# Mutating a nanobody against Sigma-70 region 2

The surface this nanobody covers on Sigma-70 region 2, from Actinomycetes, is largely helical, with loop residues alongside. It mixes acidic and basic side chains with leucines and tryptophans.

Target sequence: MGDLDEAASVFTGVRPRLFGIAYRMLGSASEADGLLQDVWLRWQATDRSVVDNPGAFLATTTTRLAIDELRSARARRETYVGPWLRSRSTPARTRSWVPSAGRRWNSRS

Starting binder, a 115-residue VHH: EVQLVESGGGLVQAGESLRLSCAASGSISDSDVVGWYRQPPGKQREGVAAIVGEDSTHYAESVKGRFAISKANAKNTVYLQMNSLRPEDTAVYYCKVIRGASLYWGQGTQVTVSS

Co-folded model of the target and the binder:
């Protein structure tokens, strides 16, 4: 069983929870999807053998990355249109952008 | 704290190439996730390319085969080689580093591709 396959399985299992966190903080499904891509990449870079509770680790990571994103977006606000007018949107069923047959981010092919 | 400065943007014609550079003020290591993101006019910022670990690369489907990300840890620099540019590649391009639970962004460099 590949190490990345196990990492993807763990991530996919908690992804709805992570999306909820990101969406509540960023106010946009598109921004939440983008943040979860970052969380997935960070998870791949993590030494997962020392992570006792992957769900808690990923939730904390998602929260902290969202905070940093809000701080960074604030600094670049002039190019970002309408964060305070963000309409609530029903999150689309997320397309898998974890390593699978999806079309978003792929490892080297 | 890592400061990131992008360079290499500009105005080019469709089919031409550009190479973006991102200089980091601090060390970049294989434990960092480094990447390029872009914000097209009137759209949300989107991921373009990333390196995880030593050499695991990821690309958005729209740029796969045309763009190549690389890094030189000894130079604290991340590169994005952009070939066969198209008008839809027009955007502000941002370098990003993910270290632990922290995000570091550059200020962005404009790339404009005219037809």
């Amino acid at each position: 069983m590949g190490d990345l396959d196990e990492a993807a399985s763990v991530f996919t299992g908690v992804r709805p929870r992570l999306f909820g966190i990101a969406y509540r903080m960023l106010g946009s499904a598109s921004e939440a999807d983008g943040l979860l891509q970052d969380v997935w990449l960070r998870w791949q870079a993590t030494d997962r053998s020392v992570v006792d509770n992957p769900g808690a680790f990923l939730a904390t990571t998602t929260t902290r990355l969202a905070i940093d994103e809000l701080r960074s977006a604030r600094a670049r606000r002039e190019t970002y249109v309408g964060p305070w007018l963000r309409s609530r949107s029903t999150p689309a069923r997320t397309r898998s952008w974890v390593p699978s047959a999806g079309r978003r981010w792929n490892s080297r092919s | 704290e890592v400061q990131l400065v992008e360079s290499g943007g500009g105005l080019v014609q469709a089919g031409e190439s550009l190479r973006l550079s991102c200089a980091a003020s601090g060390s970049i290591s294989d434990s960092d996730v480094v990447g390029w993101y872009r914000q097209p006019p009137g759209k949300q910022r989107e991921g373009v390319a990333a390196i995880v670990g030593e050499d695991s690369t990821h690309y958005a489907e729209s740029v796969k085969g045309r763009f190549a990300i690389s890094k030189a840890n000894a130079k604290n620099t991340v590169y994005l080689q952009m070939n066969s540019l198209r008008p839809e590649d027009t955007a502000v391009y941002y370098c990003k580093v993910i270290r632990g639970a922290s995000l570091y962004w550059g200020q962005g460099t404009q790339v404009t591709v005219s037809s």

Numbering runs sequentially along each chain, without an antibody scheme. Every structure and outcome here reflects how a predictive model sees the interface, not a laboratory measurement. Each mutant is built on and compared with the template, the best design up to that point.

## S31R and G100E

Binder Ser31, in CDR1, grazes target Ala45, and the backbone of Gly100, in CDR3, hydrogen-bonds to target Arg42. Is the S31R/G100E mutant predicted to bind better, worse or the same?

About the same, so the template stays. Arg31 only brushes the target, and Glu100 keeps the backbone bond. Neither new charge forms a salt bridge, which may explain the tie.

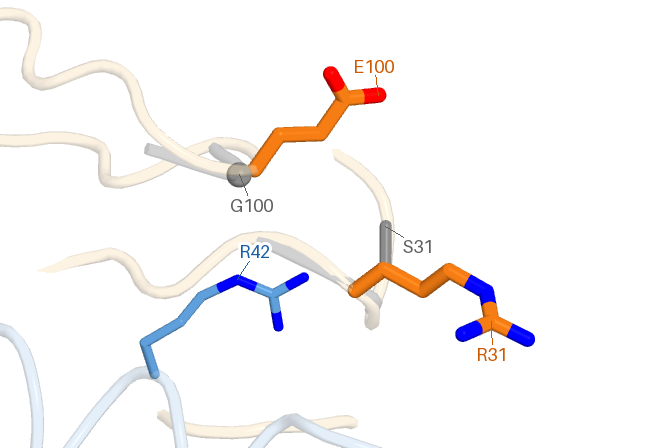
S31R and G100E near target Arg42, with the old binder laid onto the new pose, old side chains gray, new ones orange and target residues blue. Dashes in these pictures mark polar contacts in a single prediction; the description keeps to bonds found in a majority of the models.

## V52I

Binder Val52, in CDR2, rests against target Leu41, Gln44 and Ala45. Should V52I count as a predicted gain in binding?

No, it is neutral and is not kept. Isoleucine meets the same three residues, so the patch seems to accept an extra carbon without rewarding it.

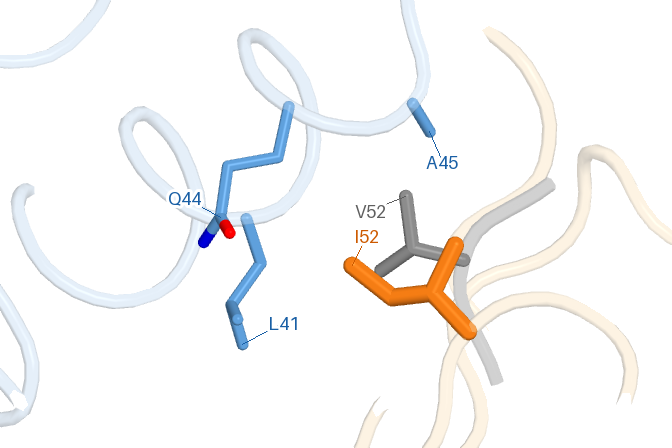
V52I beside target Leu41, Gln44 and Ala45.

## H58T and A101P

Binder His58, in CDR2, lies against target Leu41, Trp105 and Ser107, while Ala101, in CDR3, meets target Arg64. Might H58T/A101P be expected to bind more poorly?

Yes, poorer binding is expected, and the pair is dropped. The model cannot place this mutant reliably. Threonine offers less surface than a ring and proline constrains the loop, so either could be responsible.

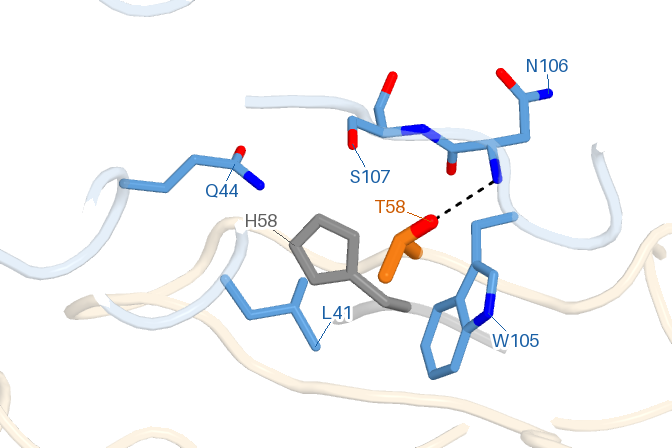
H58T with target Leu41, Gln44, Trp105, Asn106 and Ser107.

## S31R and A101T

Binder Ser31 skims target Ala45, and Ala101 sits against target Arg64. Would S31R/A101T be a stronger or a weaker candidate?

Stronger, by prediction, and it becomes the template. The new side chains keep the same partners, but the binder shifts: its His58 bonds to target Gln44, and its Arg45 loses a salt bridge to target Glu69. Threonine may fit Arg64 more fully, though neither mutation is tested alone.

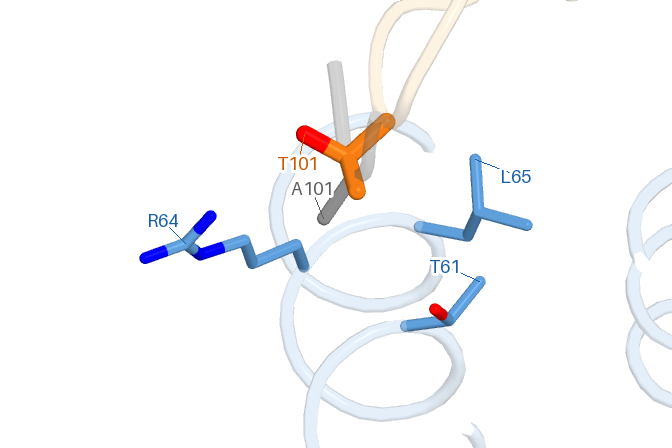
A101T with target Thr61, Arg64 and Leu65.

## G100E and L103S

Binder Gly100 bonds to target Arg42 through its backbone. Leu103, also in CDR3, touches target Leu65 and Glu69 and makes a backbone bond to Asp68. True or false: G100E/L103S would outperform the template in predicted binding?

True, and both mutations carry forward. Ser103 keeps the backbone bond and adds a second hydrogen bond to target Asp68. Glu100 makes only glancing contacts, but binder Arg31 and Ile98 now bond to target Arg42 through their backbones, and Ile98 reaches target Leu65. A small polar residue plausibly suits this acidic spot, although the credit belongs to the pair.

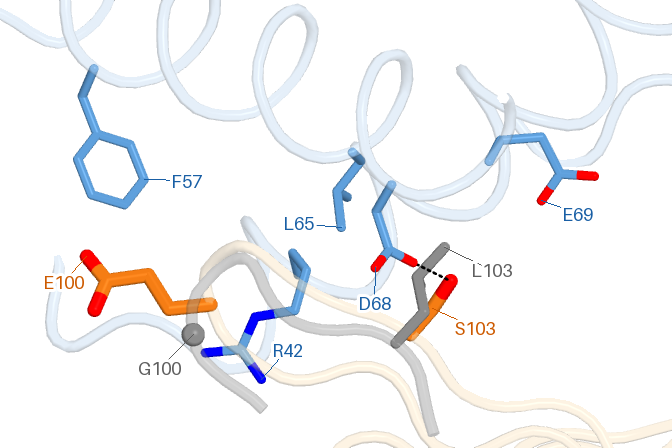
G100E and L103S with target Arg42, Phe57, Leu65, Asp68 and Glu69.

## T101I and S102A

In CDR3, binder Thr101 leans on target Arg64, and Ser102 grazes target Leu65 and Asp68. Does T101I/S102A come out better, worse or the same in the model?

Far worse, and it is discarded. Ile101 adds contact with target Thr61 and Ala102 keeps its light touches, but the binder moves and its Tyr37 leaves target Trp97. Removing two hydroxyls beside charged residues may be costly.

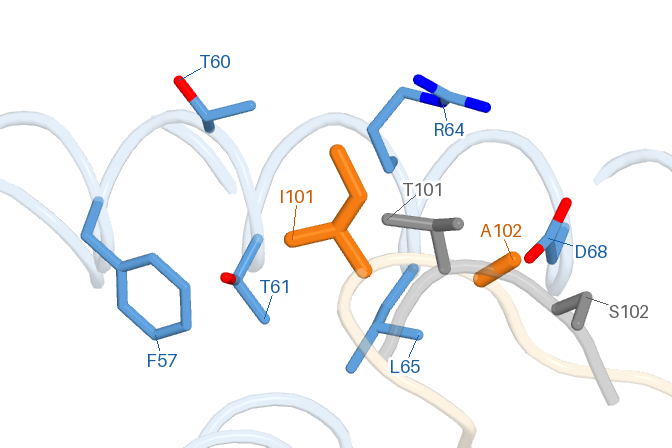
T101I and S102A with target Phe57, Thr60, Thr61, Arg64, Leu65 and Asp68.

## R31L and H58F

Binder Arg31 makes a backbone bond to target Arg42. His58 rests on target Leu41 and Trp105 and hydrogen-bonds to Gln44. Is R31L/H58F a predicted gain-of-binding mutant?

No, it is predicted to lose binding and is set aside. In a shifted pose, Leu31 has no lasting contact. Phe58 touches target Leu41 and Gln44, but leaves Trp105 and cannot form the side-chain hydrogen bond. Losses at either position could matter.

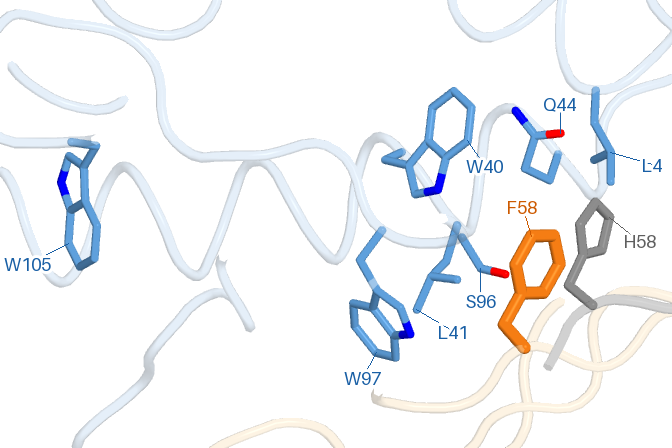
H58F with target residues including Trp40, Leu41, Gln44, Trp97 and Trp105.

## R99K

Binder Arg99, in CDR3, only brushes target Arg42 and Leu65. Should we expect R99K to bind more poorly?

No, it is expected to bind better and becomes the template. The Lys99 backbone bonds to target Arg42, and binder Arg45 regains its salt bridge with target Glu69. The charge is unchanged, so the slimmer side chain may simply let the loop settle closer.

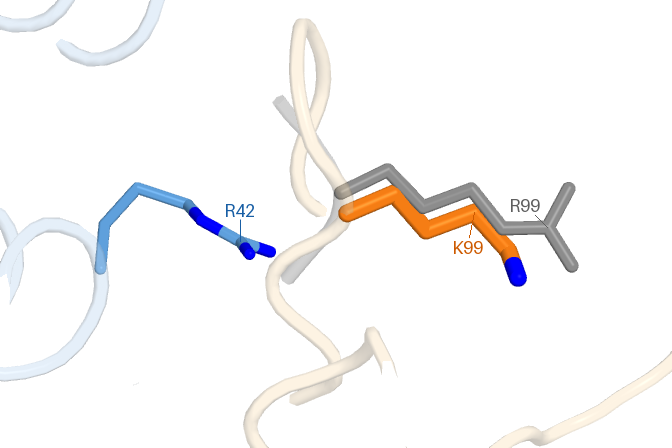
R99K beside target Arg42.

## H58N and S103A

Binder His58 lies on target Leu41 and Trp105, and the Ser103 backbone bonds to target Asp68. Is H58N/S103A a stronger or a weaker candidate?

Much weaker, the prediction says, and the template stands. No dependable pose emerges. Alanine lacks serine's hydroxyl beside an acidic patch, a possible cause that this pair cannot separate from the change at 58.

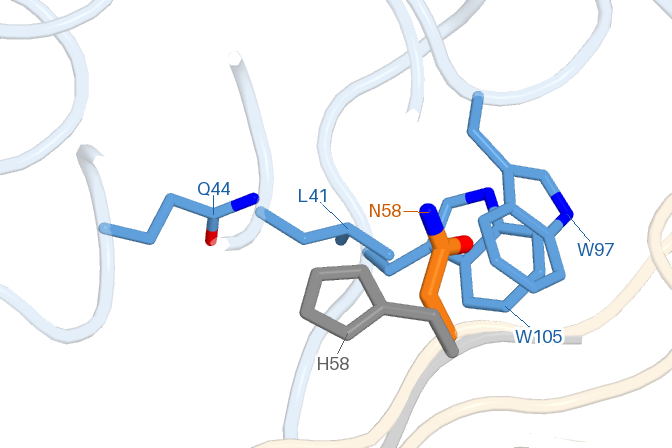
H58N laid onto the earlier design's pose, with target Leu41, Gln44, Trp97 and Trp105.

## S56G

Binder Ser56, in CDR2, has no persistent contact with the target. True or false: S56G would beat the template in modelled binding?

False, it falls behind and is dropped. Gly56 grazes target Arg108 and the binder shifts. Its Lys96 replaces its Arg45 as the partner of target Glu69, while its Ile98 and Lys99 each lose a contact with target Arg42. Glycine may loosen a loop that helps position the binder.

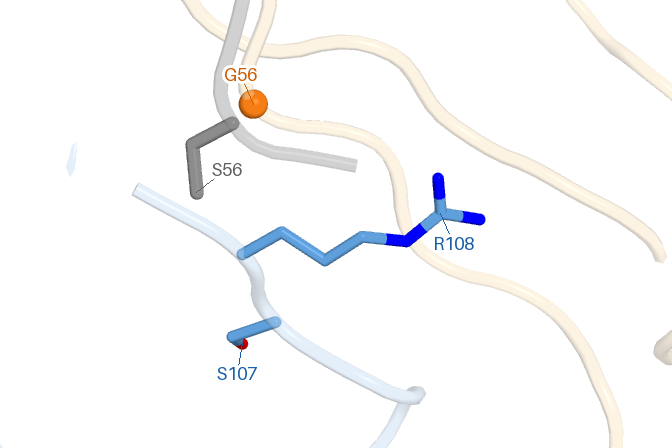
S56G near target Ser107 and Arg108.

## D55Q and S102G

Binder Asp55, in CDR2, lightly touches target Arg108, as Ser102 does target Asp68. Is predicted binding better, worse or the same with D55Q/S102G?

About the same, and neither is adopted. Gln55 loses steady contact, and Gly102 skims target Arg64 and Asp68. Binder Lys99 loses its bond to target Arg42 and Thr101 its packing on target Arg64, without evident cost. The serine hydroxyl at 102 appears dispensable here.

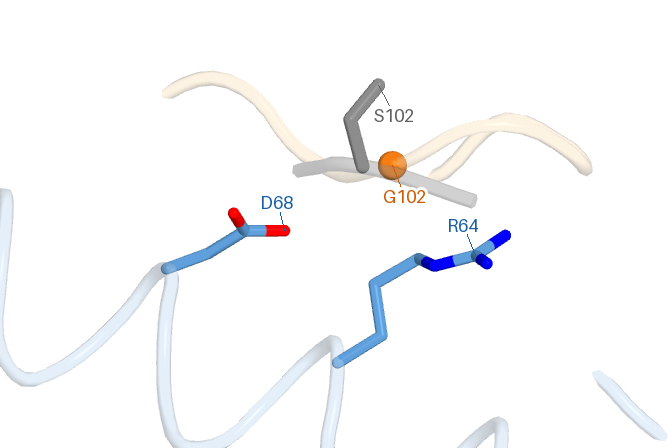
S102G with target Arg64 and Asp68.

## D32E

Binder Asp32, in CDR1, just reaches target Arg42. Should D32E be considered a computed gain in binding?

No, it is a large predicted loss and is rejected. Glu32 holds no steady contact and the pose changes. Binder Glu100 gains a backbone bond to target Arg42, but Ile98 loses its own, along with its contact with target Leu65. Binder His58 also leaves target Trp105. With charge preserved, aspartate's short length seems to matter, perhaps for loop shape.

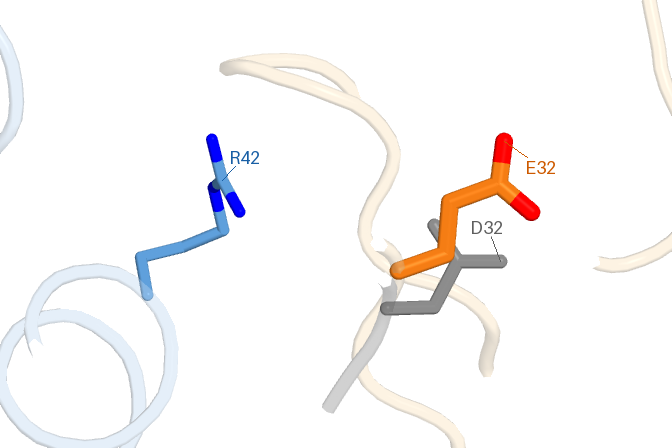
D32E near target Arg42.

## H58N and I98F

Binder His58 contacts target Leu41 and Trp105. Ile98, in CDR3, nestles among target Asp38, Arg42 and Leu65, its backbone bonded to Arg42. Might H58N/I98F be expected to bind more poorly?

Yes, much poorer binding is expected, so it goes no further. The model finds no convincing placement. A phenyl ring may be too bulky for isoleucine's site, though H58N could contribute.

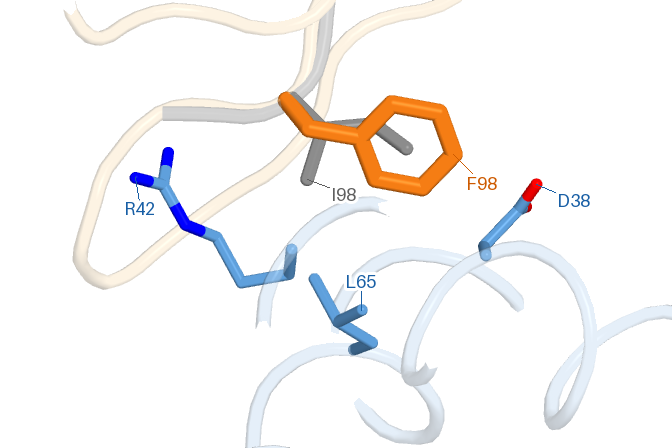
I98F laid onto the earlier design's pose, with target Asp38, Arg42 and Leu65.

## V33H and I98L

Binder Val33, in CDR1, touches target Leu41, and Ile98 meets target Asp38, Arg42 and Leu65. Would V33H/I98L make a stronger or a weaker candidate?

Far weaker in the model, and it is not kept. Its pose is too uncertain to read contacts from. Histidine brings bulk and polarity to a hydrophobic contact, and leucine branches differently from isoleucine; either could spoil the fit.

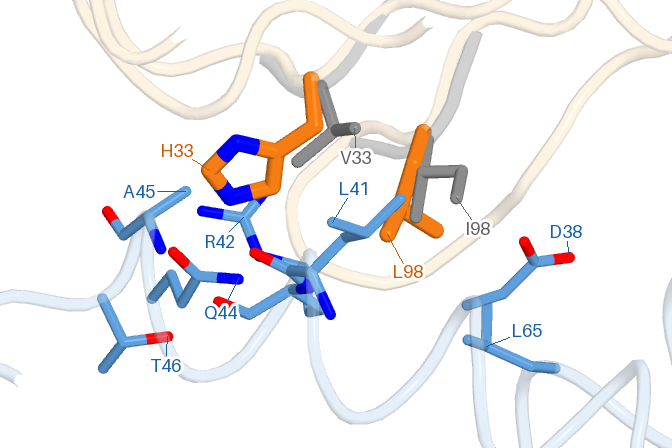
V33H and I98L laid onto the earlier design's pose, with target residues including Asp38, Leu41, Arg42 and Leu65.

## D55V

Binder Asp55 makes a glancing contact with target Arg108. True or false: D55V is predicted to outperform the template?

False, it underperforms and is left behind. Val55 has no stable target contact. Neither did glutamine in a mutant that tied, so the contacts do not explain this loss. The loop may prefer a polar residue to a branched, hydrophobic one.

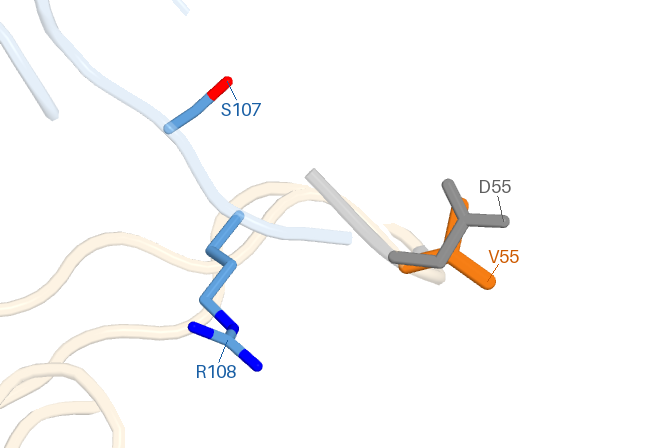
D55V near target Ser107 and Arg108.

## V52I and H58N

Binder Val52 covers target Leu41, Gln44 and Ala45, and His58 meets target Leu41 and Trp105. Is V52I/H58N modelled as better, worse or the same?

About the same, so the template holds. Asn58 keeps both contacts and bonds to target Gln44. The pose shifts, with Ile52 leaving target Leu41 to binder Ala50, and bonds to target Glu69 and Arg42 are lost. Asparagine is tolerated here, which casts suspicion on S103A and I98F in the earlier pairs.

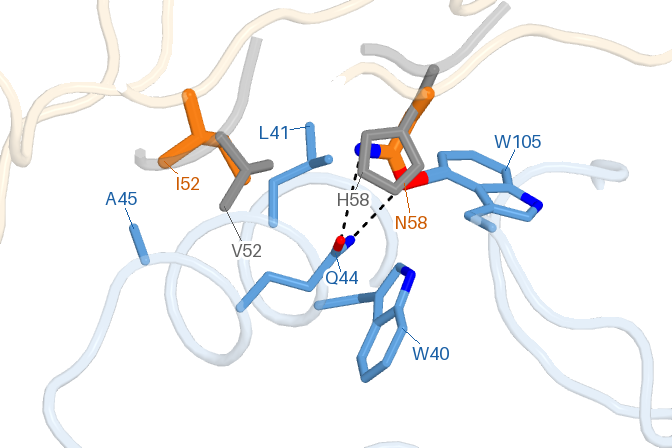
V52I and H58N with target Trp40, Leu41, Gln44, Ala45 and Trp105.

## T57L

Binder Thr57, in CDR2, hydrogen-bonds to the backbone of target Arg108. Does T57L qualify as a predicted gain in binding?

No, it is neutral and is not carried forward. Leu57 loses the bond and finds no regular partner, suggesting that this contact near the target's end contributes little.

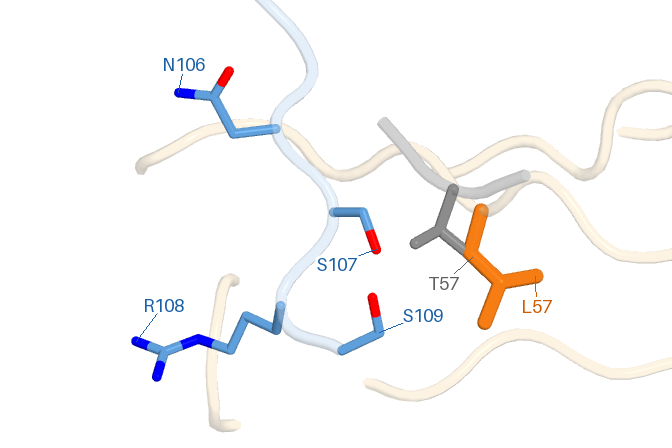
T57L with target Asn106, Ser107, Arg108 and Ser109.

## D32F and T57Q

Binder Asp32 grazes target Arg42, and Thr57 bonds to the backbone of target Arg108. Is poorer binding to be expected from D32F/T57Q?

Yes, far poorer binding is predicted, and the pair is discarded. Phe32 makes no lasting contact, and Gln57 merely brushes target Ser107. Binder Arg31 and Ile98 lose their backbone bonds to target Arg42 while Glu100 gains one, and Ile98 leaves target Leu65. The resemblance to D32E, and the tolerance of T57L, point toward position 32.

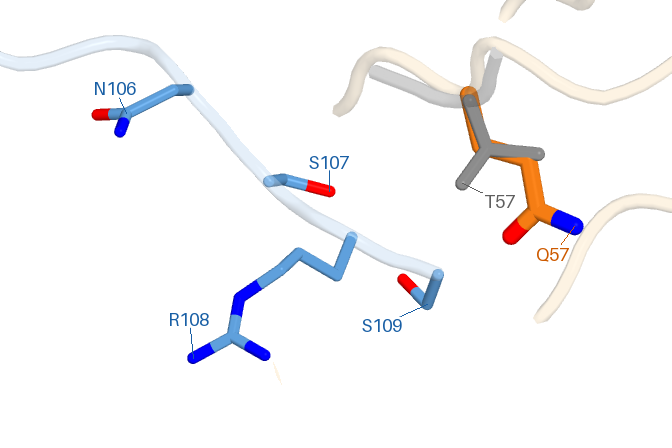
T57Q with target Asn106, Ser107, Arg108 and Ser109.

## What the target wants from a binder

The best design carries S31R, R99K, G100E, A101T and L103S. Its predicted binding is far better than the starting design's, with moderate confidence in the modelled interface.

Its sequence: EVQLVESGGGLVQAGESLRLSCAASGSISDRDVVGWYRQPPGKQREGVAAIVGEDSTHYAESVKGRFAISKANAKNTVYLQMNSLRPEDTAVYYCKVIKETSSYWGQGTQVTVSS

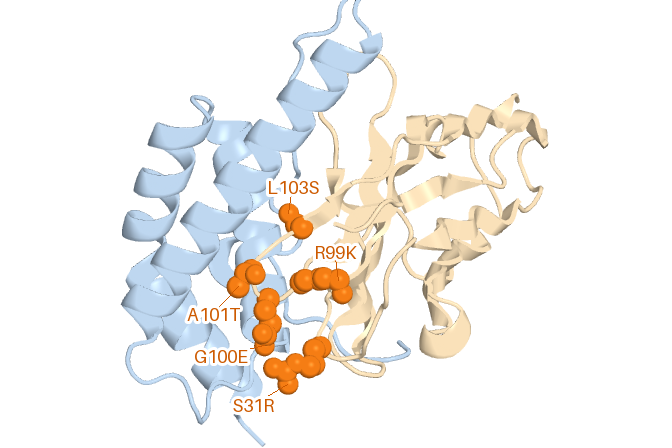
The whole final complex, target pale blue and binder pale orange, with side chains that differ from the start as orange spheres.

The predictions favor a binder that offers target Arg42 backbone hydrogen bonds, here from positions 31, 98 and 99. They favor isoleucine at 98, lysine over arginine at 99, and small polar residues at 101 and 103, facing target Arg64 and Asp68. Around target Leu41, they support valine at 33, valine or isoleucine at 52, and histidine or possibly asparagine at 58.

The target's acidic residues have partners that are never mutated here: binder Tyr37 and Lys96 meet target Asp38, while binder Arg45 and Trp105 meet target Glu69.

The predictions argue against replacing binder Asp32, or using glycine at 56 or valine at 55, even though these positions hardly touch the target. Substitutions at 33 and 98, proline or isoleucine at 101, and alanine at 103 also look risky, though the evidence comes only from paired mutations.